A helical protein surface poses a mixed chemical problem: nonpolar side chains that favor burial lie beside amides and charges that need polar partners or water. Here the target is a four-helix bundle protein from Chitinophagaceae, and the site sets its L107, I108, A111 and I112 among Q103, Q104, R11, R114 and K115. The binder is a 69-residue miniprotein. All structures and binding effects below are computed predictions, not experimental measurements.

Target: MENKYVDLEQRTERFSLAIRDFCVKIKKDTINLEYIKQVVRSAGSVGANYIEANDGLGNKDKKMKIRISKKEAKESAYWLRHVLVYEKVDLEKIKLELISEAQQLVLIFAAILRKLDD

Starting binder: MLPEPTLESLEAIAKAFGVSPEFWEELAREEGLSVQEVKSIVRRAYRRMGFKPDLDADLIRRIVREALQ

Structure prediction before any mutation:
């Protein structure tokens, strides 16, 4: 039987790995290292908390984990806007695509939370 | 400021409300449209609704029916 949440678990994992791959490509100066630490942590937390939400929790605890996933997706977009790509066009495009995906995850988690509030 | 959902995100949202991926194919077949056309119609209407209602099968069918008249 297919778990109805598997696609979103995979999507959040793809997001975290795409963030990792992006961070591998950007310049590691003192300022960017701070933003890299923040966004790597927040992006990984999106999926980690969503997996916990699907791990047989009661409805209240599930909501709490999904709220955290939503918050971490918002935070990932925030830190991505701070990362310096030094006008490298290919990296700027990747950064904008990752910001967009983080925002898409926020929309999806918001819908799930509305469903759970019913 | 949040963007509108992509078609992929729209599917993920609808899935949260019990809409299977197969539902889109079935509805598209019934209406003589592609899946992407059906999803585009639904996204436009959902945007006008402020992305507020539960995006379940009943709402999706109503949106498409109204759009095609």
């Amino acid at each position: 039987m297919e778990n109805k949440y598997v696609d979103l678990e995979q999507r959040t994992e793809r997001f975290s790995l795409a963030i990792r791959d992006f961070c591998v490509k950007i310049k590691k100066d003192t300022i960017n290292l701070e933003y890299i630490k923040q966004v790597v942590r927040s992006a990984g937390s999106v999926g980690a908390n969503y997996i916990e939400a699907n791990d047989g929790l009661g409805n209240k605890d599930k909501k709490m984990k999904i709220r955290i996933s939503k918050k971490e997706a918002k935070e990932s977009a925030y830190w991505l806007r701070h990362v310096l790509v030094y006008e490298k066009v290919d990296l700027e495009k990747i950064k904008l695509e990752l910001i967009s995906e983080a925002q898409q995850l926020v929309l999806i988690f918001a819908a799930i939370l509305r469903k759970l509030d019913d | 400021m949040l963007p509108e959902p992509t078609l992929e995100s729209l599917e993920a949202i609808a899935k949260a409300f019990g809409v299977s991926p197969e539902f889109w194919e079935e509805l598209a077949r019934e209406e003589g449209l592609s899946v992407q056309e059906v999803k585009s119609i639904v996204r436009r209407a959902y945007r006008r609704m402020g992305f507020k209602p539960d995006l379940d099968a009943d709402l999706i069918r109503r949106i498409v029916r109204e759009a095609l008249q």

Each round mutates the best design so far. Mutated positions belong to the binder, and target residues are labeled as such.

## Round 1

The mutations are E to R at position 4, F to R at 17 and D to K at 54. In the opening loop, E4 hydrogen-bonds through the backbone to target Q104. F17, in helix 1, packs against target A111 and K115, while loop residue D54 lies near the like-charged target D118.

The set is predicted to impair binding severely and is discarded. No reliable pose emerges. Replacing an aromatic ring and adding positive charge near target R114 and K115 could both be costly.

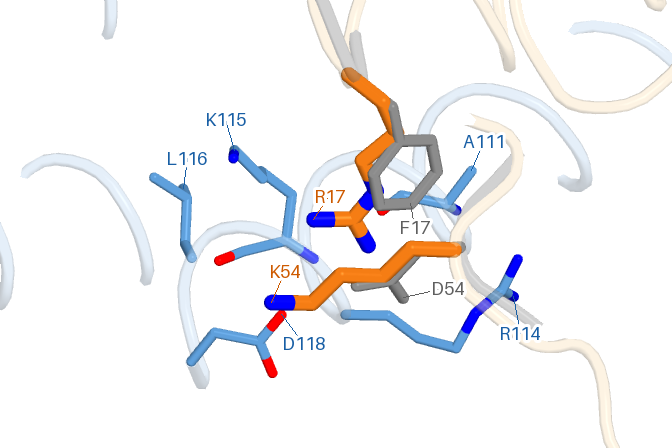
F to R at 17 and D to K at 54, overlaid on the earlier pose near target A111, R114, K115 and D118, with old side chains gray, new ones orange and target residues blue. Here and below, any dashes link polar atoms that lie close in one sampled model; the text goes by what most predictions agree on, which may be fewer bonds.

## Round 2

P becomes T at position 3, and S becomes T at 9. P3 rests on target Q103; S9, in helix 1, hydrogen-bonds to target R11 and Q104 and touches I108.

Computed to be favorable, the pair is carried forward. T3 gains a hydrogen bond to target Q103 and packing on L107, while T9 keeps serine's hydrogen bonds and adds packing on Q104. Threonine's hydroxyl and methyl plausibly suit this polar–nonpolar boundary, although binder L2 and F51 lose some contacts.

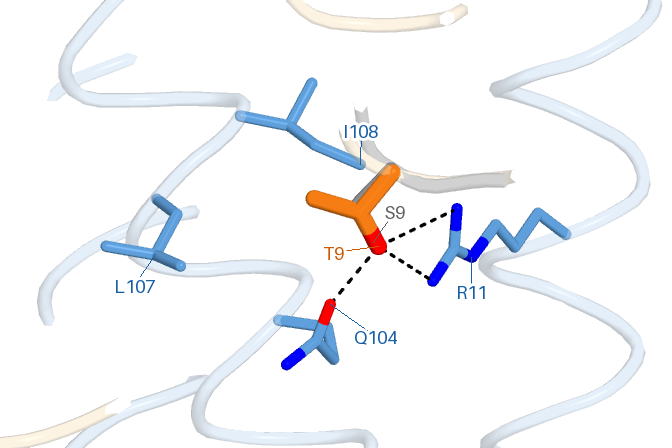
S to T at 9, with target R11, Q104, L107 and I108.

## Round 3

This round changes P to Q at position 5, F to A at 17 and D to E at 54. Loop residue P5 lies against target L107, F17 covers target A111, R114 and K115, and D54 grazes R114.

The result is computed to be strongly unfavorable, with no trustworthy pose, and is dropped. Both severe losses so far remove F17, suggesting that its ring matters, though both also alter position 54.

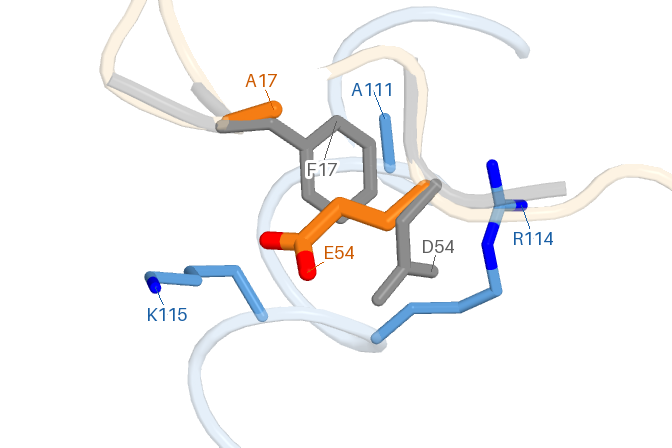
F to A at 17 and D to E at 54, overlaid on the earlier pose beside target A111, R114 and K115.

## Round 4

The changes are K to Y at position 15, R to Y at 47 and P to D at 53. K15, in helix 1, hydrogen-bonds to the backbone of target K4. R47, in helix 3, has no lasting contact, and loop residue P53 skims target R114.

Together they are predicted to improve binding, and all are kept. Y15 only brushes target Y5, Y47 makes no stable contact, and D53 stays marginal. Elsewhere, binder I13 and F51 gain packing on target L107, and F51 recovers a backbone hydrogen bond to R114. Better seating may outweigh the contacts lost by binder T3, P5 and E8.

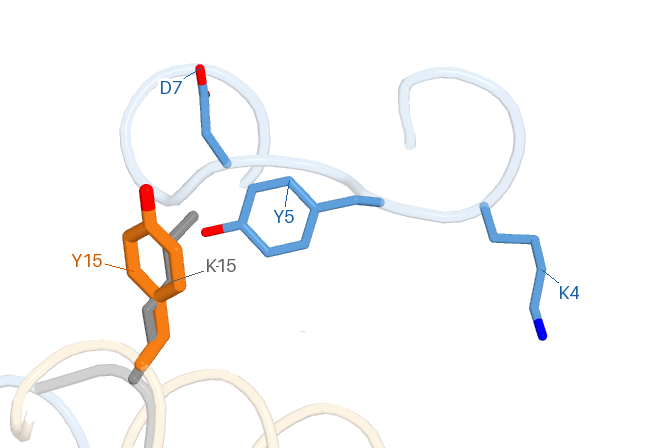
K to Y at 15, with target K4, Y5 and D7.

## Round 5

M becomes Q at position 1, Q becomes E at 36, and F becomes Y at 51. Neither terminal M1 nor Q36 in helix 3 holds a target contact. Loop residue F51 packs on target L107 and makes a backbone hydrogen bond to R114.

Predicted binding is essentially unchanged, so the set is not adopted. Y51 reproduces both interactions, suggesting that either ring serves.

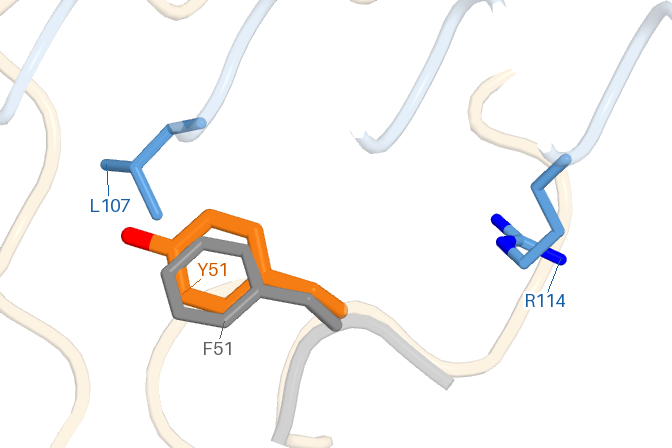
F to Y at 51, with target L107 and R114.

## Round 6

Next come E to T at position 4, A to T at 16 and D to N at 53. E4 has its backbone hydrogen bond to target Q104. A16, in helix 1, lightly touches target I112 and K115, and D53 grazes R114.

The combination is computed to be neutral and is left behind. T4 keeps the backbone bond, N53 remains peripheral, and T16 packs on target I112 and K115 without evident benefit.

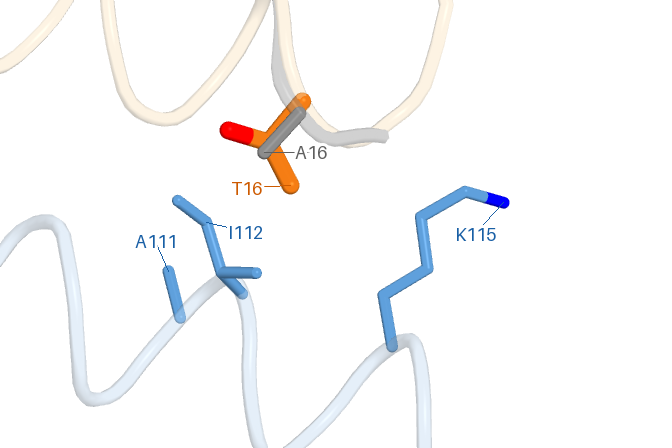
A to T at 16, with target A111, I112 and K115.

## Round 7

The mutations are E to Y at position 4 and D to E at 58. E4 meets target Q104 through a backbone hydrogen bond; D58, in helix 4, has no persistent contact.

This pair is predicted to improve binding and joins the best design so far. Y4 keeps the same bond and E58 stays out of contact, so the contacts do not explain the gain.

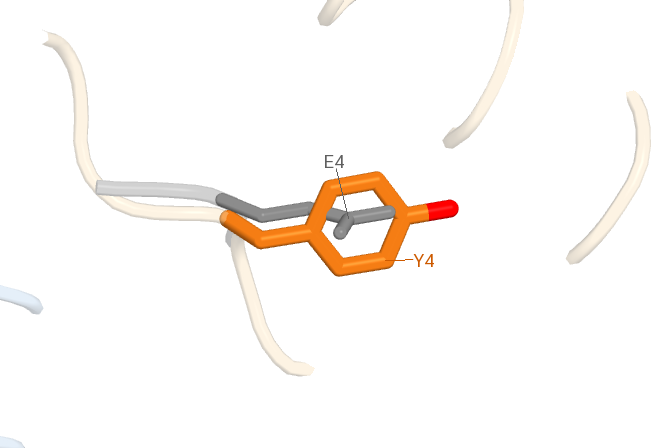
E to Y at 4, with no target residue near enough to draw.

## Round 8

A changes to L at position 16, and E to D at 22. A16 sits against target I112, while E22, in helix 2, barely reaches target N3.

The variant is computed to be unfavorable and is set aside. L16 adds packing on target A111 and a backbone hydrogen bond to K115, and D22 loses touch. However, binder F17 leaves target A111, and binder Y15 and P21 leave target Y5. The larger leucine may displace its neighbors.

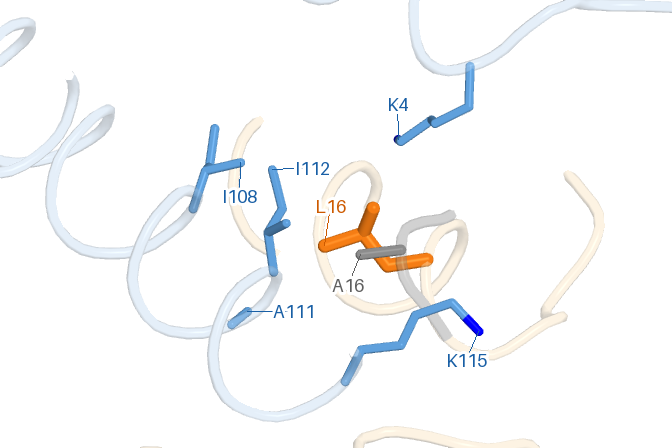
A to L at 16, with target K4, I108, A111, I112 and K115.

## Round 9

Here T becomes S at position 3 and I becomes Y at 13. T3 packs on target Q103 and L107. I13, in helix 1, fits against the nonpolar patch of target L107, I108 and A111.

A large impairment of binding is predicted, and the pair is rejected. No dependable pose is found. Tyrosine is probably too bulky and polar for this patch, though the methyl lost at position 3 may contribute.

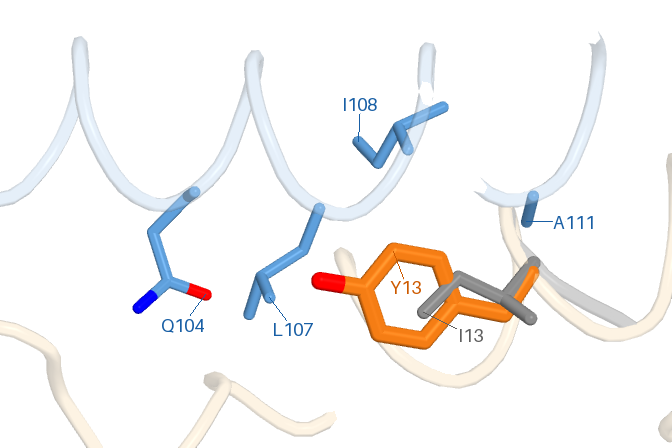
I to Y at 13, overlaid on the earlier pose with target Q104, L107, I108 and A111.

## Round 10

The round combines Y to T at position 4, A to F at 12 and F to D at 51. Y4 and F51 make backbone hydrogen bonds to target Q104 and R114, respectively. F51 also covers target L107, and A12, in helix 1, touches I108.

These mutations are predicted to impair binding and are not kept. Both backbone bonds survive, and F12 spreads across target K4, D7, L8, R11 and I108. Yet D51 gives up target L107, and binder P21 loses target Y5. The added bulk seemingly fails to repay the lost packing.

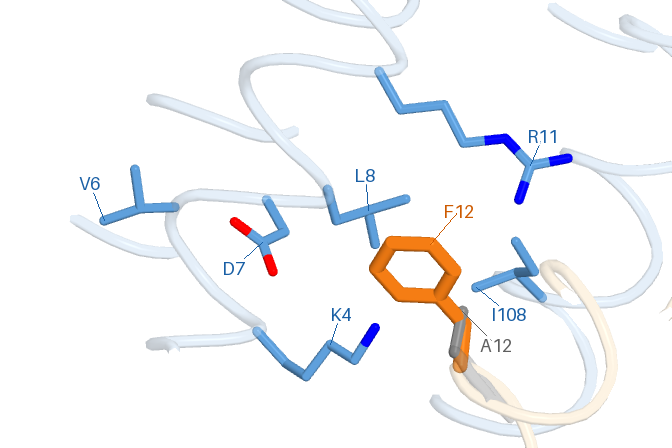
A to F at 12, with target K4, D7, L8, R11 and I108.

## Round 11

Helix 1 receives E to Q at position 8, A to L at 12 and I to V at 13. E8 packs on target R11 and forms a salt bridge with R14. A12 touches target I108, and I13 spans L107, I108 and A111.

The outcome is computed to be unfavorable, leaving the best design so far in place. Neutral Q8 loses the salt bridge, shorter V13 no longer reaches target L107, and L12 extends to target K4 as binder P21 leaves Y5. Any of these could account for the decline.

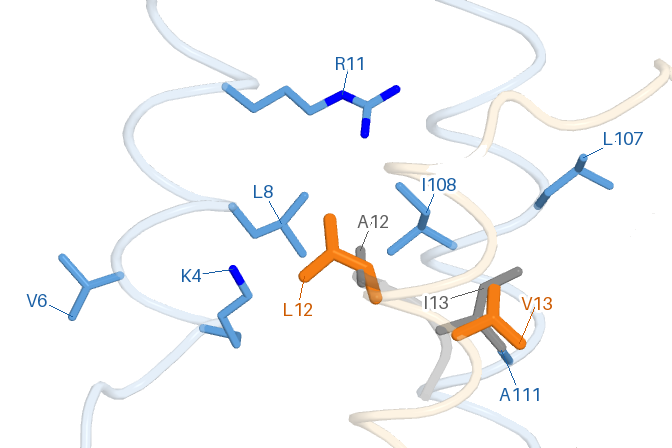
I to V at 13 and A to L at 12, with target K4, R11, L107, I108 and A111.

## Round 12

T becomes H at position 3, E becomes L at 11, and E becomes H at 22. T3 lies against target Q103 and L107, E11 in helix 1 has no lasting partner, and E22 skims target N3.

Binding is predicted to suffer, so none is retained. H3 hydrogen-bonds to target Q103 but misses L107, L11 only grazes target V6, and H22 loses contact. The new polar bond may be a poor exchange for nonpolar packing, and binder P21 again leaves target Y5.

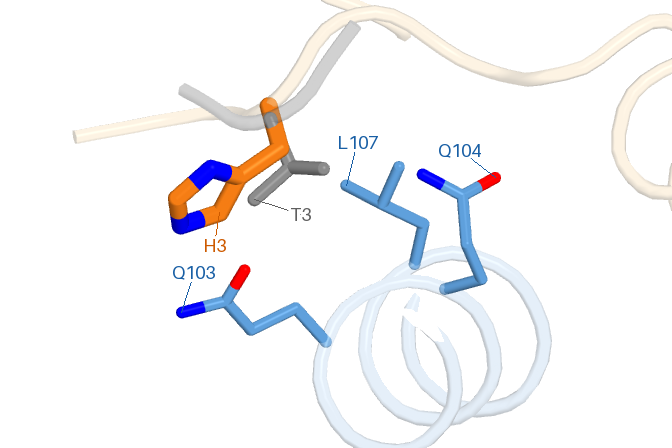
T to H at 3, with target Q103, Q104 and L107.

## Round 13

The mutations are T to H at position 6, T to V at 9 and E to G at 22. Loop residue T6 packs on target Q104 and bonds to it through the backbone. T9 hydrogen-bonds to target R11 and Q104 amid packing on Q104, L107 and I108. E22 brushes target N3.

The set is computed to be highly unfavorable and is abandoned. H6 preserves its contacts, and G22 has none. V9 keeps threonine's shape and packing but loses its hydrogen bonds, while binder A12 and I13 slip off target I108. The missing hydroxyl is the likeliest cause, though it is not tested alone.

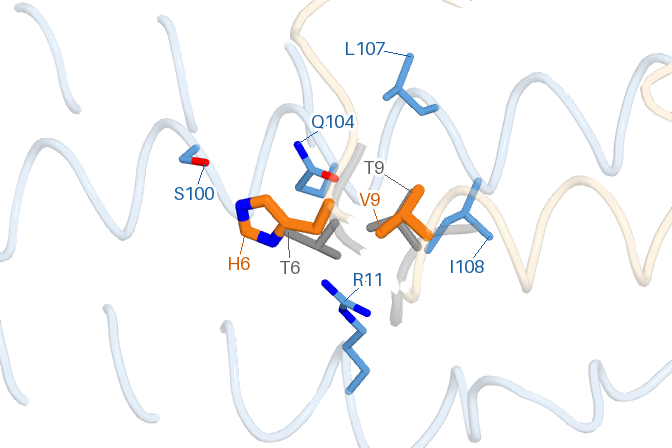
T to V at 9 and T to H at 6, with target R11, Q104, L107 and I108.

## Round 14

This variant carries T to A at position 3, E to Y at 11 and E to Q at 25. T3 contacts target Q103 and L107, E11 has no stable partner, and E25, in helix 2, grazes target N3.

It is predicted to impair binding and goes no further. A3 retains target Q103 but appears too short for L107. Neither Y11 nor Q25 holds a contact, and binder P21 loses target Y5.

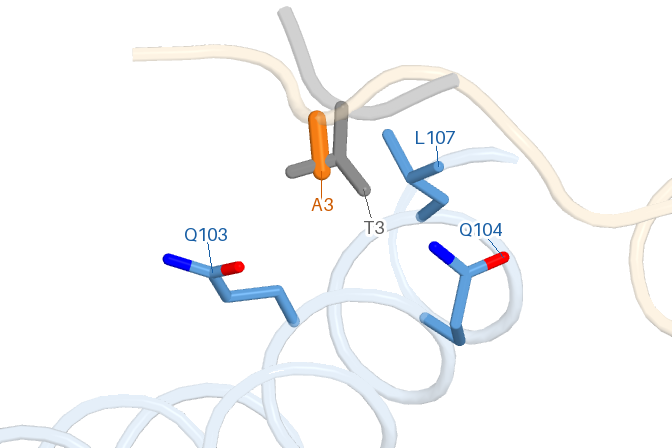
T to A at 3, with target Q103, Q104 and L107.

## Round 15

T changes to D at position 3, E to R at 11 and A to L at 12. Beforehand, T3 packs on target Q103 and L107, E11 has no steady partner, and A12 rests on target I108.

Computed to be unfavorable, the set is discarded. Binder R11 forms a salt bridge with target D7, but binder E8 now lies near that same negative charge. L12 keeps target I108, D3 loses L107, and binder P21 leaves target Y5. Like histidine and alanine, aspartate seems unable to replace threonine's packing.

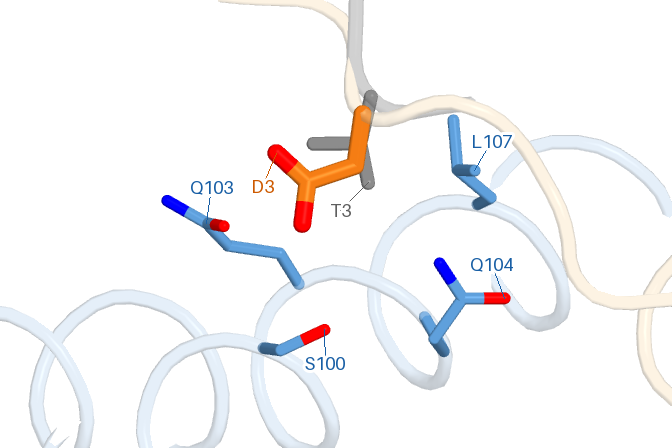
T to D at 3, with target S100, Q103, Q104 and L107.

## Round 16

E becomes M at position 25, and K becomes R at 52. E25 lightly touches target N3, as loop residue K52 does target R114.

No appreciable change in binding is predicted, and the pair is not taken up. M25 loses contact and R52 remains marginal. Target R114 gains a backbone hydrogen bond with binder D53 and a salt bridge with binder D54, perhaps too exposed to water to add much.

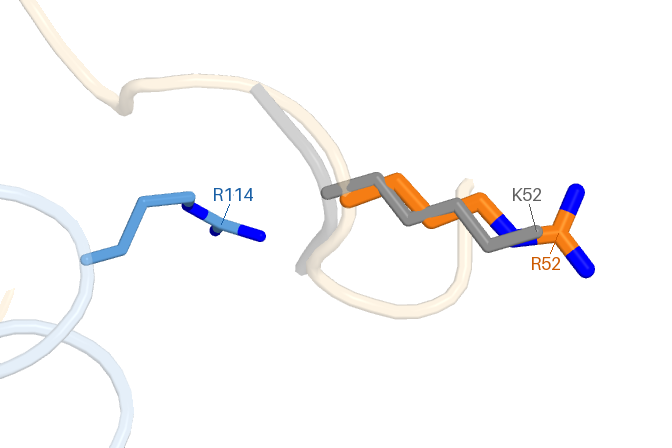
K to R at 52, with target R114.

## Round 17

The changes are M to Q at position 1, S to G at 20 and F to Y at 51. M1 and loop residue S20 lack stable contacts; F51 packs on target L107 and has a backbone hydrogen bond to R114.

The combination is predicted to improve binding and is kept. Y51 preserves its contacts, G20 grazes target Y5, binder Y15 gains target V6, and binder D54 pairs with target R114. The mutations at 1 and 51 were part of a neutral set in round 5, which points tentatively to glycine, whose flexibility may help the loop settle. The backgrounds differ, however.

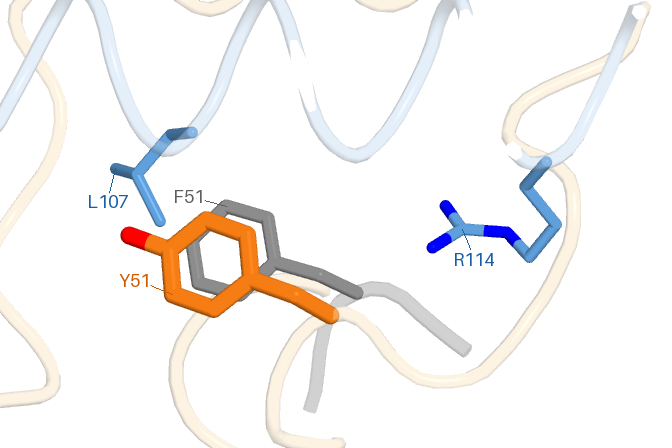
F to Y at 51, with target L107 and R114.

## What the predictions favor

The best design overall accumulates the mutations of rounds 2, 4, 7 and 17. It has a confidently modelled interface and is predicted to bind far better than the starting binder.

Final binder: QLTYPTLETLEAIAYAFGVGPEFWEELAREEGLSVQEVKSIVRRAYYRMGYKDDLDAELIRRIVREALQ

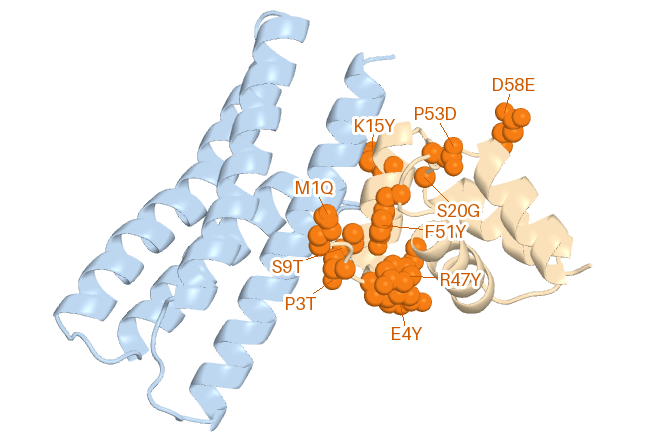
The final complex, with the target pale blue, the binder pale orange and side chains that differ from the start as orange spheres.

Because mutations came in groups, each positional preference is an inference. The predictions favor a closely fitted core on helix 1: isoleucine at 13 against target L107, I108 and A111, phenylalanine at 17 against target A111, R114 and K115, and small residues at 12 and 16, with threonine tolerated at 16. An aromatic ring at 51 and threonine at 3 complete the cover over target L107.

Around this core, position 9 favors a hydroxyl for target R11 and Q104, and backbone hydrogen bonds link positions 4 and 6 to target Q104. Binder Y46, Y51 and D54 engage target R114, while binder Y15, P21 and W24 gather around target Y5.

The changes to avoid are removing the ring at 17 or 51, losing the hydroxyl at 9, resizing 13, crowding 12 or 16, and giving up packing on target L107 or Y5. Extra contacts at the rim repeatedly fail to improve predicted binding when that fit is disturbed.